The starting design was an 89-residue helical minibinder set against Immunity protein 74 from Pseudomonadota.

Target sequence: MARRGVGVEVEITEGAIRVRSAGRVLTIANAPPPPDVEEDIDFYVLLDEIAHWDAPDDDQEIEVAELQKILEAIERQVEKHGLNIVFE

Starting binder sequence: SLTPKKIKRELKKIEKALEELKNADFKIEDKEPREKMRSIAVSLFKFRNFLYRQGAKRGSYTEEEKRILATINYLEDMLFAIIEEKKKQ

The two are predicted to dock like this:
């Protein structure tokens, strides 16, 4: 409640997005896009694969409000760097 | 294979689901409602991202796309209002 202002840290590389929030880590792999995709995609995220934090917190589900903040933080970082990201 | 037609159909289902959740008696920690709310959040984010990319490609949004985006934002607000209400219980 009082900690809503604690930031979500996002680091983007070619192969992965790493997110740090409240001492937990989430690693999102850059998935290969479907072969029929016409646009240039820098990062392809499979939303159904974002369900649990990385070990050692992998027994914890990512809460809906946390997921929303994570995805918004990723979009902000991607926009800042001029990257094209797709969420599926 | 998202299209504006498919998105509109899914948004109507989401609106109905959100009205049912608003009126239902459940705890935020209950598994089935939690999974449903997550599914709705993911769908809304995916649909909005798709439309953002379409608009970026063309340099503009169609009137239909603007209405769909407004609906997505409205349903997202409704979802998180429900989550906040249930957390108080």
């Amino acid at each position: 409640m009082a900690r809503r202002g604690v930031g979500v840290e996002v680091e983007i590389t070619e192969g992965a997005i790493r997110v740090r929030s409240a001492g937990r880590v989430l690693t999102i792999a850059n998935a290969p896009p479907p072969p029929d995709v016409e646009e240039d995609i820098d990062f392809y995220v499979l939303l159904d694969e974002i369900a649990h934090w990385d070990a050692p917190d992998d027994d914890q589900e990512i809460e809906v409000a946390e997921l929303q903040k994570i995805l918004e933080a990723i979009e902000r970082q991607v926009e800042k760097h001029g990257l094209n990201i797709v969420f599926e | 294979s998202l299209t504006p037609k498919k998105i509109k159909r899914e948004l109507k289902k989401i609106e109905k689901a959100l009205e049912e959740l608003k009126n239902a008696d459940f705890k935020i920690e209950d598994k089935e409602p939690r999974e449903k709310m997550r599914s709705i959040a993911v769908s809304l984010f995916k649909f909005r991202n798709f439309l953002y990319r379409q608009g970026a490609k063309r340099g503009s949004y169609t009137e239909e796309e603007k209405r769909i985006l407004a609906t997505i934002n409205y349903l997202e607000d409704m979802l998180f209002a429900i989550i906040e209400e249930k957390k108080k219980q």

The binder's second helix supplied most of the interface. Its middle lay against target L47, L67, L71 and F87, while basic residues toward either end paired with target E61 and E39. The third helix covered target V64, A65 and Q68. All structures and binding changes here were computed predictions, unconfirmed by measurement. Each round mutated the incumbent, the best binder so far, and compared the result with it.

The first round combined R38L and F45D. Binder R38 had hydrogen-bonded to the backbone of target I50 and rested against V64 and L67, while binder F45 lay on target L71, E75 and F87. The calculation strongly disfavored the pair, and no reliable binding pose emerged. Placing a carboxylate beside hydrophobic residues and a glutamate was probably costly, though the loss of arginine may also have mattered.

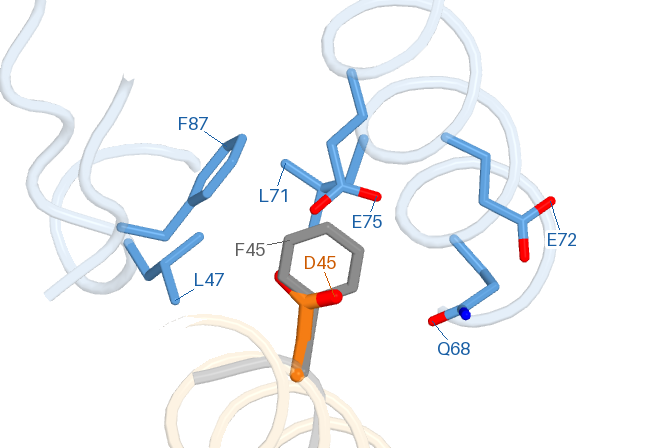
F45D laid onto the earlier pose near target L71, E75 and F87, with the old side chain gray, the new one orange and target residues blue. These views use one predicted model apiece and draw its polar contacts as dashes; the description keeps to bonds found in a majority of the models.

Round two tried R38Y with K57H, replacing the arginine at target I50 and a lysine that formed a salt bridge with target E39. This variant was disfavored. The tyrosine kept the backbone hydrogen bond and touched target I62, V64 and L67, but the histidine found no stable partner. Giving up positive charge at both positions plausibly suited this acidic target poorly.

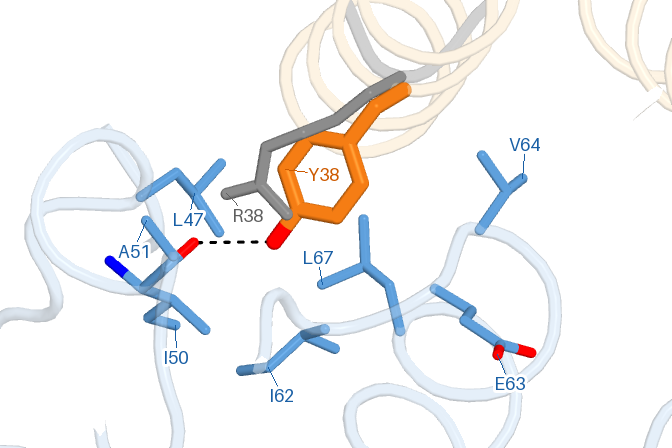
R38Y beside target I50, I62, V64 and L67.

Next came K46M, at a second-helix lysine lying against target E88. The calculation disfavored it. Methionine still touched E88, suggesting that a positive charge near that glutamate was useful even without a salt bridge.

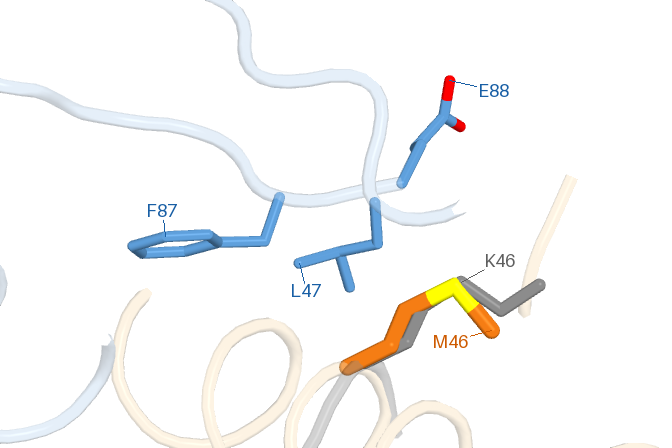
K46M with target L47, F87 and E88.

In round four, R34M and K57I replaced the binder's salt-bridge partners for target E61 and E39, respectively. The incumbent was favored over this pair. Methionine only grazed target V64, and isoleucine made no lasting contact. Binder R38 gained a hydrogen bond to the backbone of target I62, while binder N49 lost its bond to target F87. Weaker charge pairing was a likely cause, though neither mutation was tested alone.

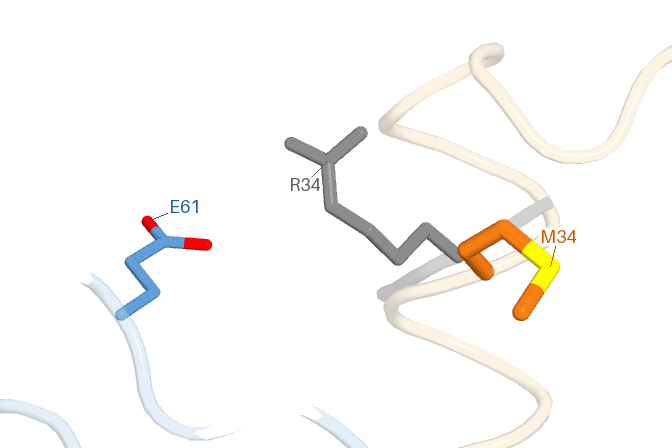
R34M near target E61.

R53Y followed, changing a second-helix arginine that paired with target E39 and leaned on V86. It was heavily disfavored by the calculation. The variant could not be placed with confidence, so there were no contacts to explain the result, although a rigid aromatic ring may have fitted badly beside the target's strand.

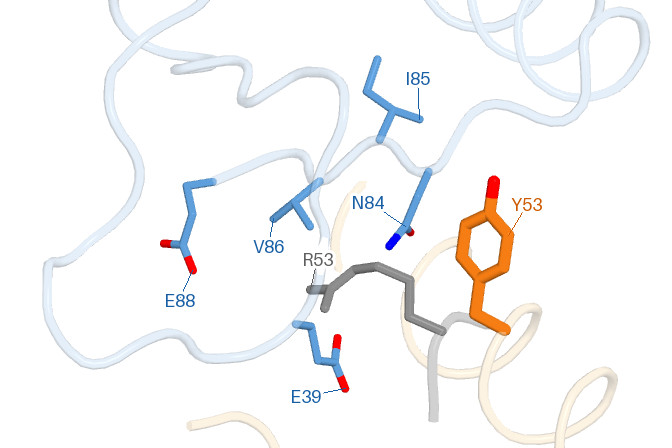
R53Y with target E39, N84 and V86.

Round six joined K57N, at the lysine facing target E39, with E76Q in the third helix. Binder E76 had hydrogen-bonded to target Q68 while sitting near the like charge of target E72. The calculation was essentially indifferent. Asparagine had no steady partner and glutamine merely brushed Q68, but binder R48 gained a salt bridge to target E75. Relief of repulsion may have offset the lost interactions, and the incumbent stayed.

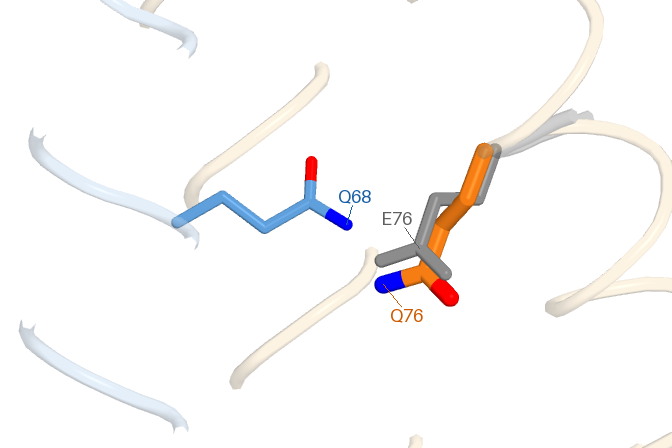
E76Q next to target Q68.

With R53E, round seven reversed the charge of the arginine that met target E39 and V86. The result was strongly disfavored and yielded no dependable pose. Repulsion was a reasonable inference, since the new carboxylate would have faced an acidic part of the target.

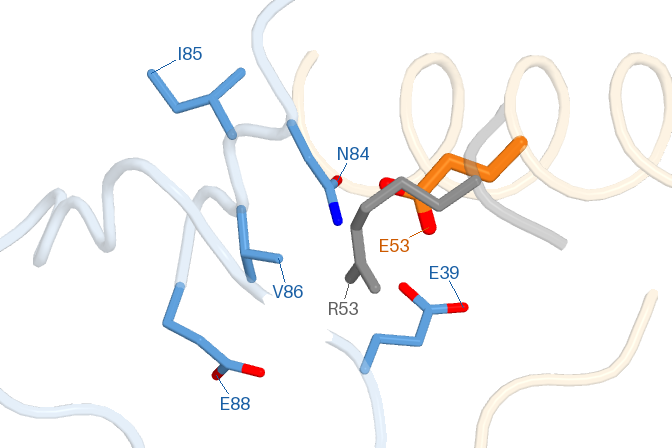
R53E among target E39, V86 and E88.

Round eight paired K46R, at the lysine against target E88, with R53Q, at the arginine against target E39 and V86. The calculation disfavored the combination. The new arginine touched target L47 as well as E88, and glutamine hydrogen-bonded to the backbone of target I85. Position 53 lost its salt bridge, and binder N49 lost its bond to target F87. The new contacts apparently did not compensate, but the cost could not be assigned to either mutation.

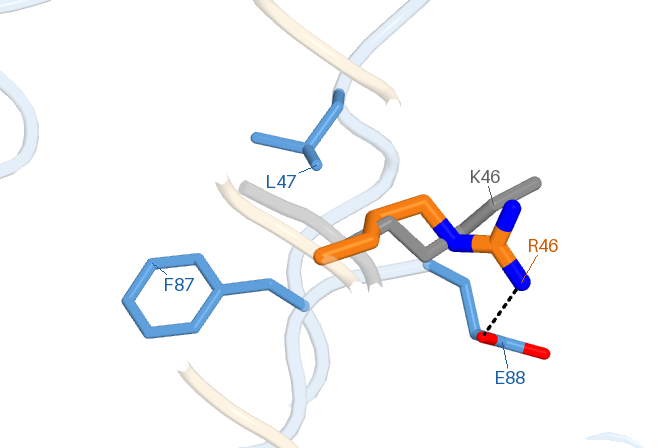
K46R alongside target L47, F87 and E88.

In round nine, R53L put leucine in place of the same partner of target E39 and V86. It was neither favored nor disfavored, and was not kept. Leucine settled against target N84, binder R48 paired with target E75, and binder Y52 reached target E79. Meanwhile, binder F45 left target E75, and binder N49 and E76 lost their hydrogen bonds. The salt bridge at position 53 thus seemed dispensable when other contacts rearranged to make up for it.

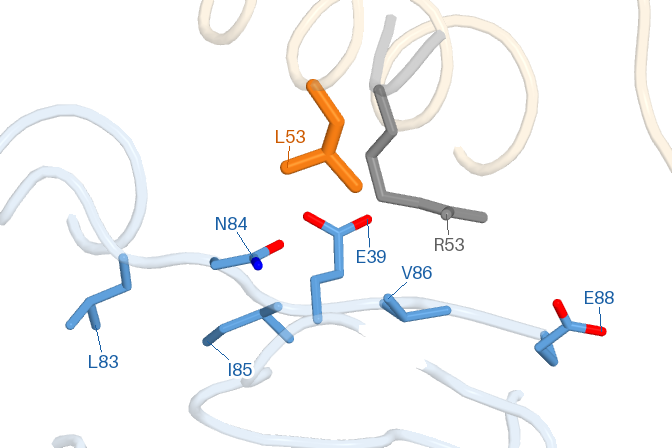
R53L with target E39, N84 and V86.

The tenth round tested N49Y, at a second-helix asparagine that touched target F87 and hydrogen-bonded to its backbone. The calculation showed no real preference, leaving the incumbent in place. Tyrosine lay against target E75 and F87 and bonded to the backbone of I85 instead. Binder R53 traded target V86 for a hydrogen bond to N84, while binder F45 lost target E75 and binder E76 lost its bond to target Q68. These exchanges appeared to cancel.

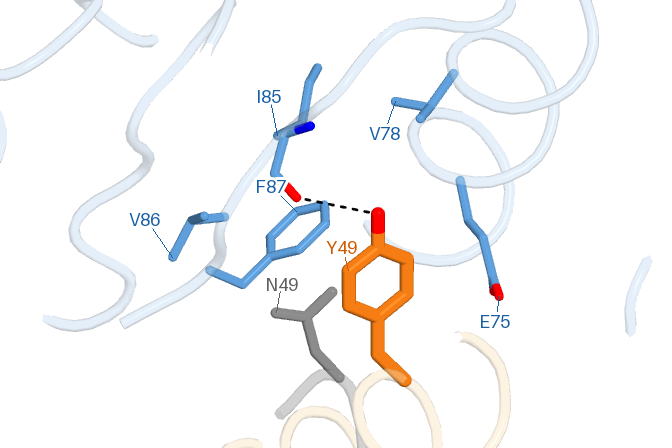
N49Y beside target E75, I85 and F87.

V42A then shortened a second-helix valine that rested on target L47. This mutation was disfavored. Alanine still reached L47, binder R38 gained a backbone hydrogen bond to target I62, and binder E76 was no longer close to target E72. Those contacts did not explain the decline, though the smaller side chain probably buried less hydrophobic surface.

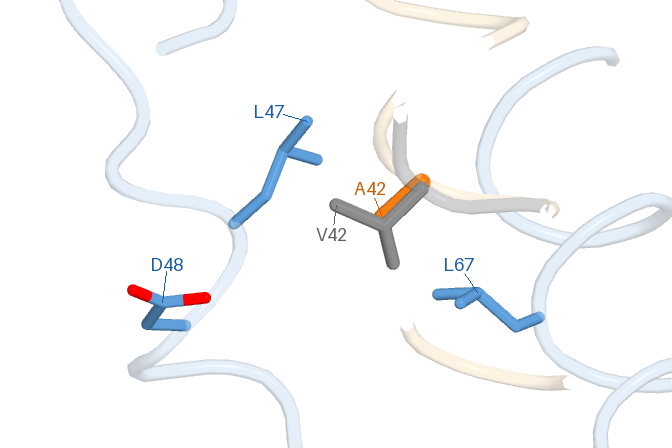
V42A near target L47, D48 and L67.

Round twelve introduced E76H, at the glutamate that bonded to target Q68 and lay near target E72. The calculation favored it, and it became the incumbent. Histidine preserved the hydrogen bond and also packed against Q68, while binder R48 formed a salt bridge with target E75. Glutamine had likewise removed the negative charge, but had scarcely engaged Q68 and had come with K57N. Histidine probably helped by easing repulsion while holding on to that partner.

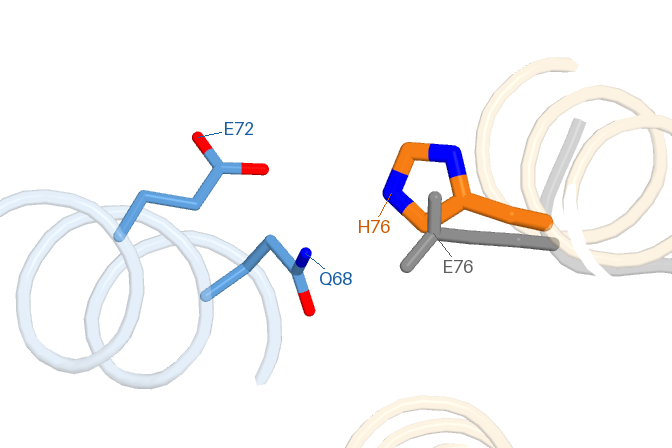
E76H with target Q68 and E72.

On this background, F45R and R53N replaced the phenylalanine over target L71 and F87 and the arginine at target E39 and V86. The variant was disfavored by a wide margin, with no trustworthy pose. Both charged replacements of binder F45 had now fared badly, consistent with a need for a hydrophobic residue there, although each had been accompanied by another mutation.

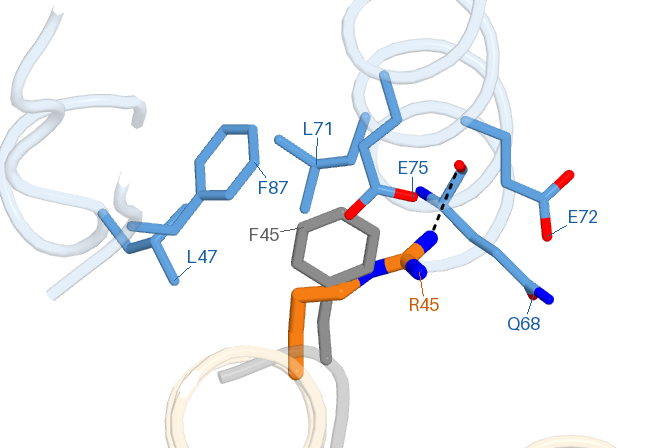
F45R among target L71, E72, E75 and F87.

Round fourteen made F80L in the third helix, where phenylalanine had covered target V64, A65 and Q68. The calculation favored the incumbent over it. Leucine retained A65 and Q68 but no longer reached V64, which also lost its contact with binder R38. Leaving that hydrophobic target residue less covered was the likely cost.

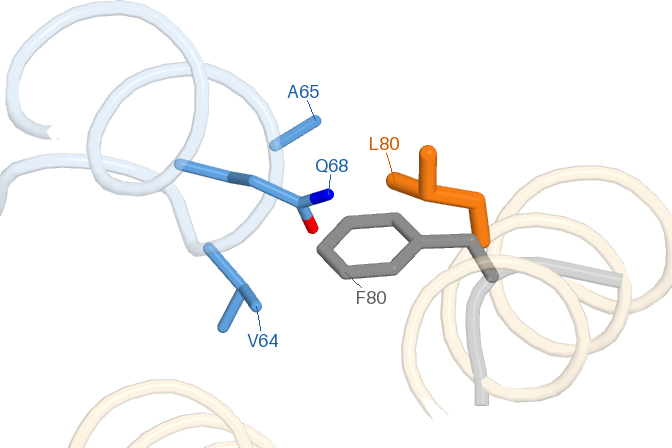
F80L facing target V64, A65 and Q68.

Y52K and A56K came together in round fifteen, both in the second helix. The tyrosine had only skimmed target E75, and the alanine had no regular partner. Favored by the calculation, the pair joined E76H in the incumbent. Binder K52 formed salt bridges with target E75 and E79, whereas binder K56 made no stable contact and binder K57 lost its bridge to target E39. The contacts pointed toward position 52, but either lysine could have added longer-range attraction to the acidic surface.

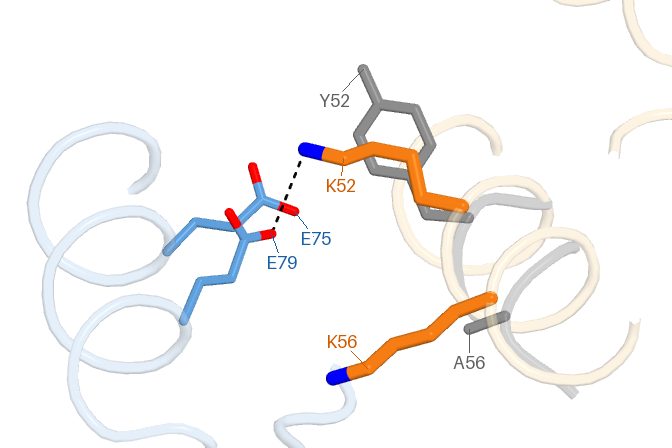
Y52K and A56K with target E75 and E79.

Round sixteen combined A41L and F80M. The second-helix alanine had made only glancing contact with target V64 and Q68, while the phenylalanine spanned target V64, A65 and Q68. The calculation favored this variant, and both mutations were carried forward. Leucine packed against target V64, L67 and Q68, methionine touched only Q68, and binder H76 again showed its hydrogen bond to that residue. Binder R38 lost contact with target V64, binder F45 with target F87, and binder K52 its bridge to target E75. Leucine may have supplied the cover for V64 that F80L had lacked, though its effect was not isolated.

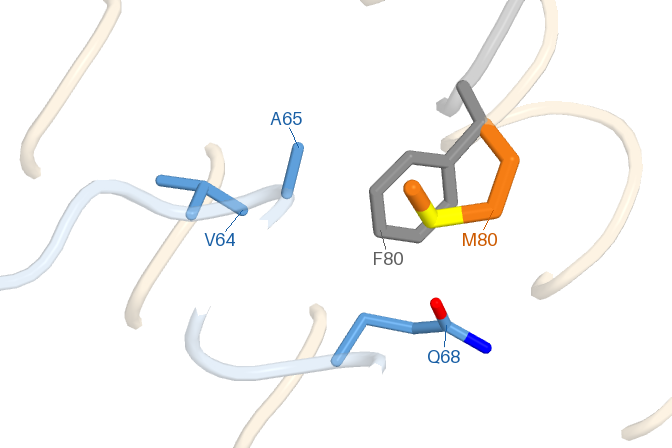
F80M beside target V64, A65 and Q68.

V42Y and N49L were tried next. The valine sat on target L47, and the asparagine by now bonded to the backbone of target I85 and F87 while touching V86 and F87. The pair was sharply disfavored. Tyrosine bonded to the backbone of target L47 and I50 and contacted L47, L67 and L71, while leucine lay on target E75 and F87. Among other shifts, binder R38 lost its own bonds to target L47 and I50 and paired with target E61. The bulky ring may have displaced that arginine, and leucine's side chain could not hydrogen-bond to the strand.

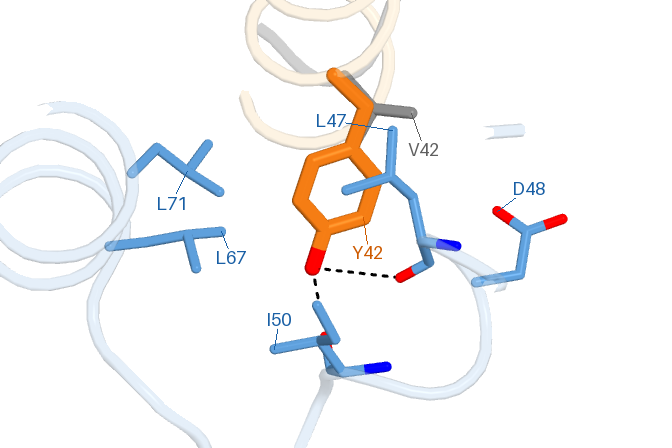
V42Y among target L47, I50, L67 and L71.

Round eighteen brought M37L and R38W. The methionine had rested on target V64, while the arginine bonded to the backbone of target L47 and I50, paired with D48 and touched L67. The calculation disfavored the change. Leucine kept V64 and tryptophan lay against target I62, V64 and L67, but the arginine's polar interactions were gone. Elsewhere the changes were mixed, with binder K52 regaining target E75 and binder R48 losing target E72. Hydrophobic bulk seemed an inadequate substitute for arginine, although M37L may have contributed.

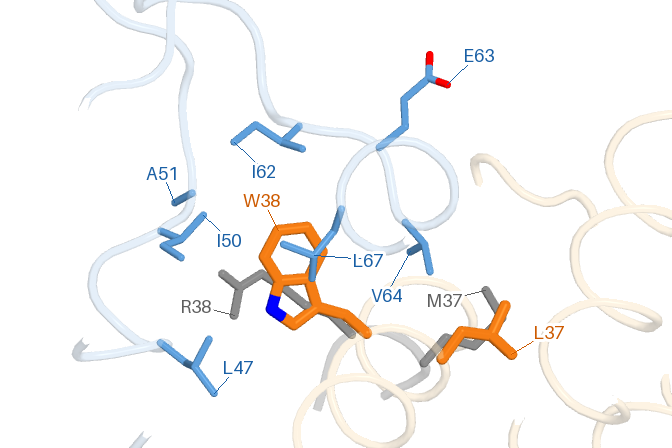
R38W and M37L with target L47, I50, I62, V64 and L67.

The best design overall was the incumbent from round sixteen, carrying A41L, Y52K, A56K, E76H and F80M. The calculation strongly favored it over the start, and its interface was predicted with confidence.

Final binder sequence: SLTPKKIKRELKKIEKALEELKNADFKIEDKEPREKMRSILVSLFKFRNFLKRQGKKRGSYTEEEKRILATINYLHDMLMAIIEEKKKQ

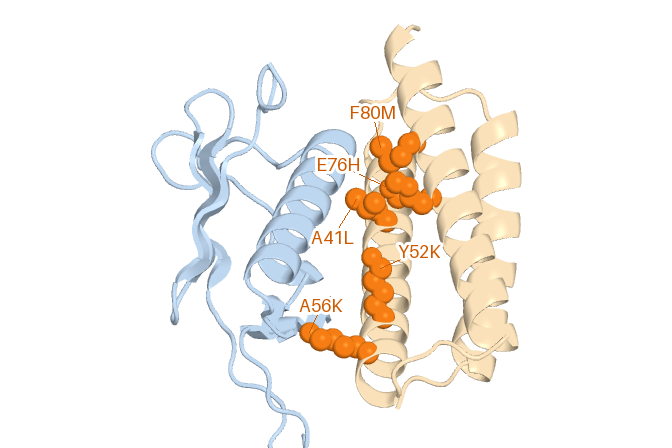
The whole final complex, with the target pale blue, the binder pale orange and side chains that differ from the start as orange spheres.

Taken together, the predictions favored a hydrophobic center bordered by positive charge. In the center, binder L41 covered target V64 and L67, a medium-sized V42 met target L47, and aromatic F45 lay on target L71. Binder M37 and I83 added cover for target V64. Opposite target Q68, histidine was preferred to glutamate at binder position 76, and methionine at 80 was favored in company with L41.

Polar contacts to the target backbone came from binder R38 and N49, with tyrosine tolerated at 49. Around them, binder R34, K46, R48, K52, R53 and K57 faced the target's glutamates, although leucine was tolerated at 53 and the salt bridge at 57 appeared expendable. The predictions argued against tyrosine or glutamate at 53, alanine at 42, methionine at 46, and leucine alone at 80. On the less certain evidence of paired mutations, they also argued against a charge at 45, a large ring at 42, and giving up the arginine at 38.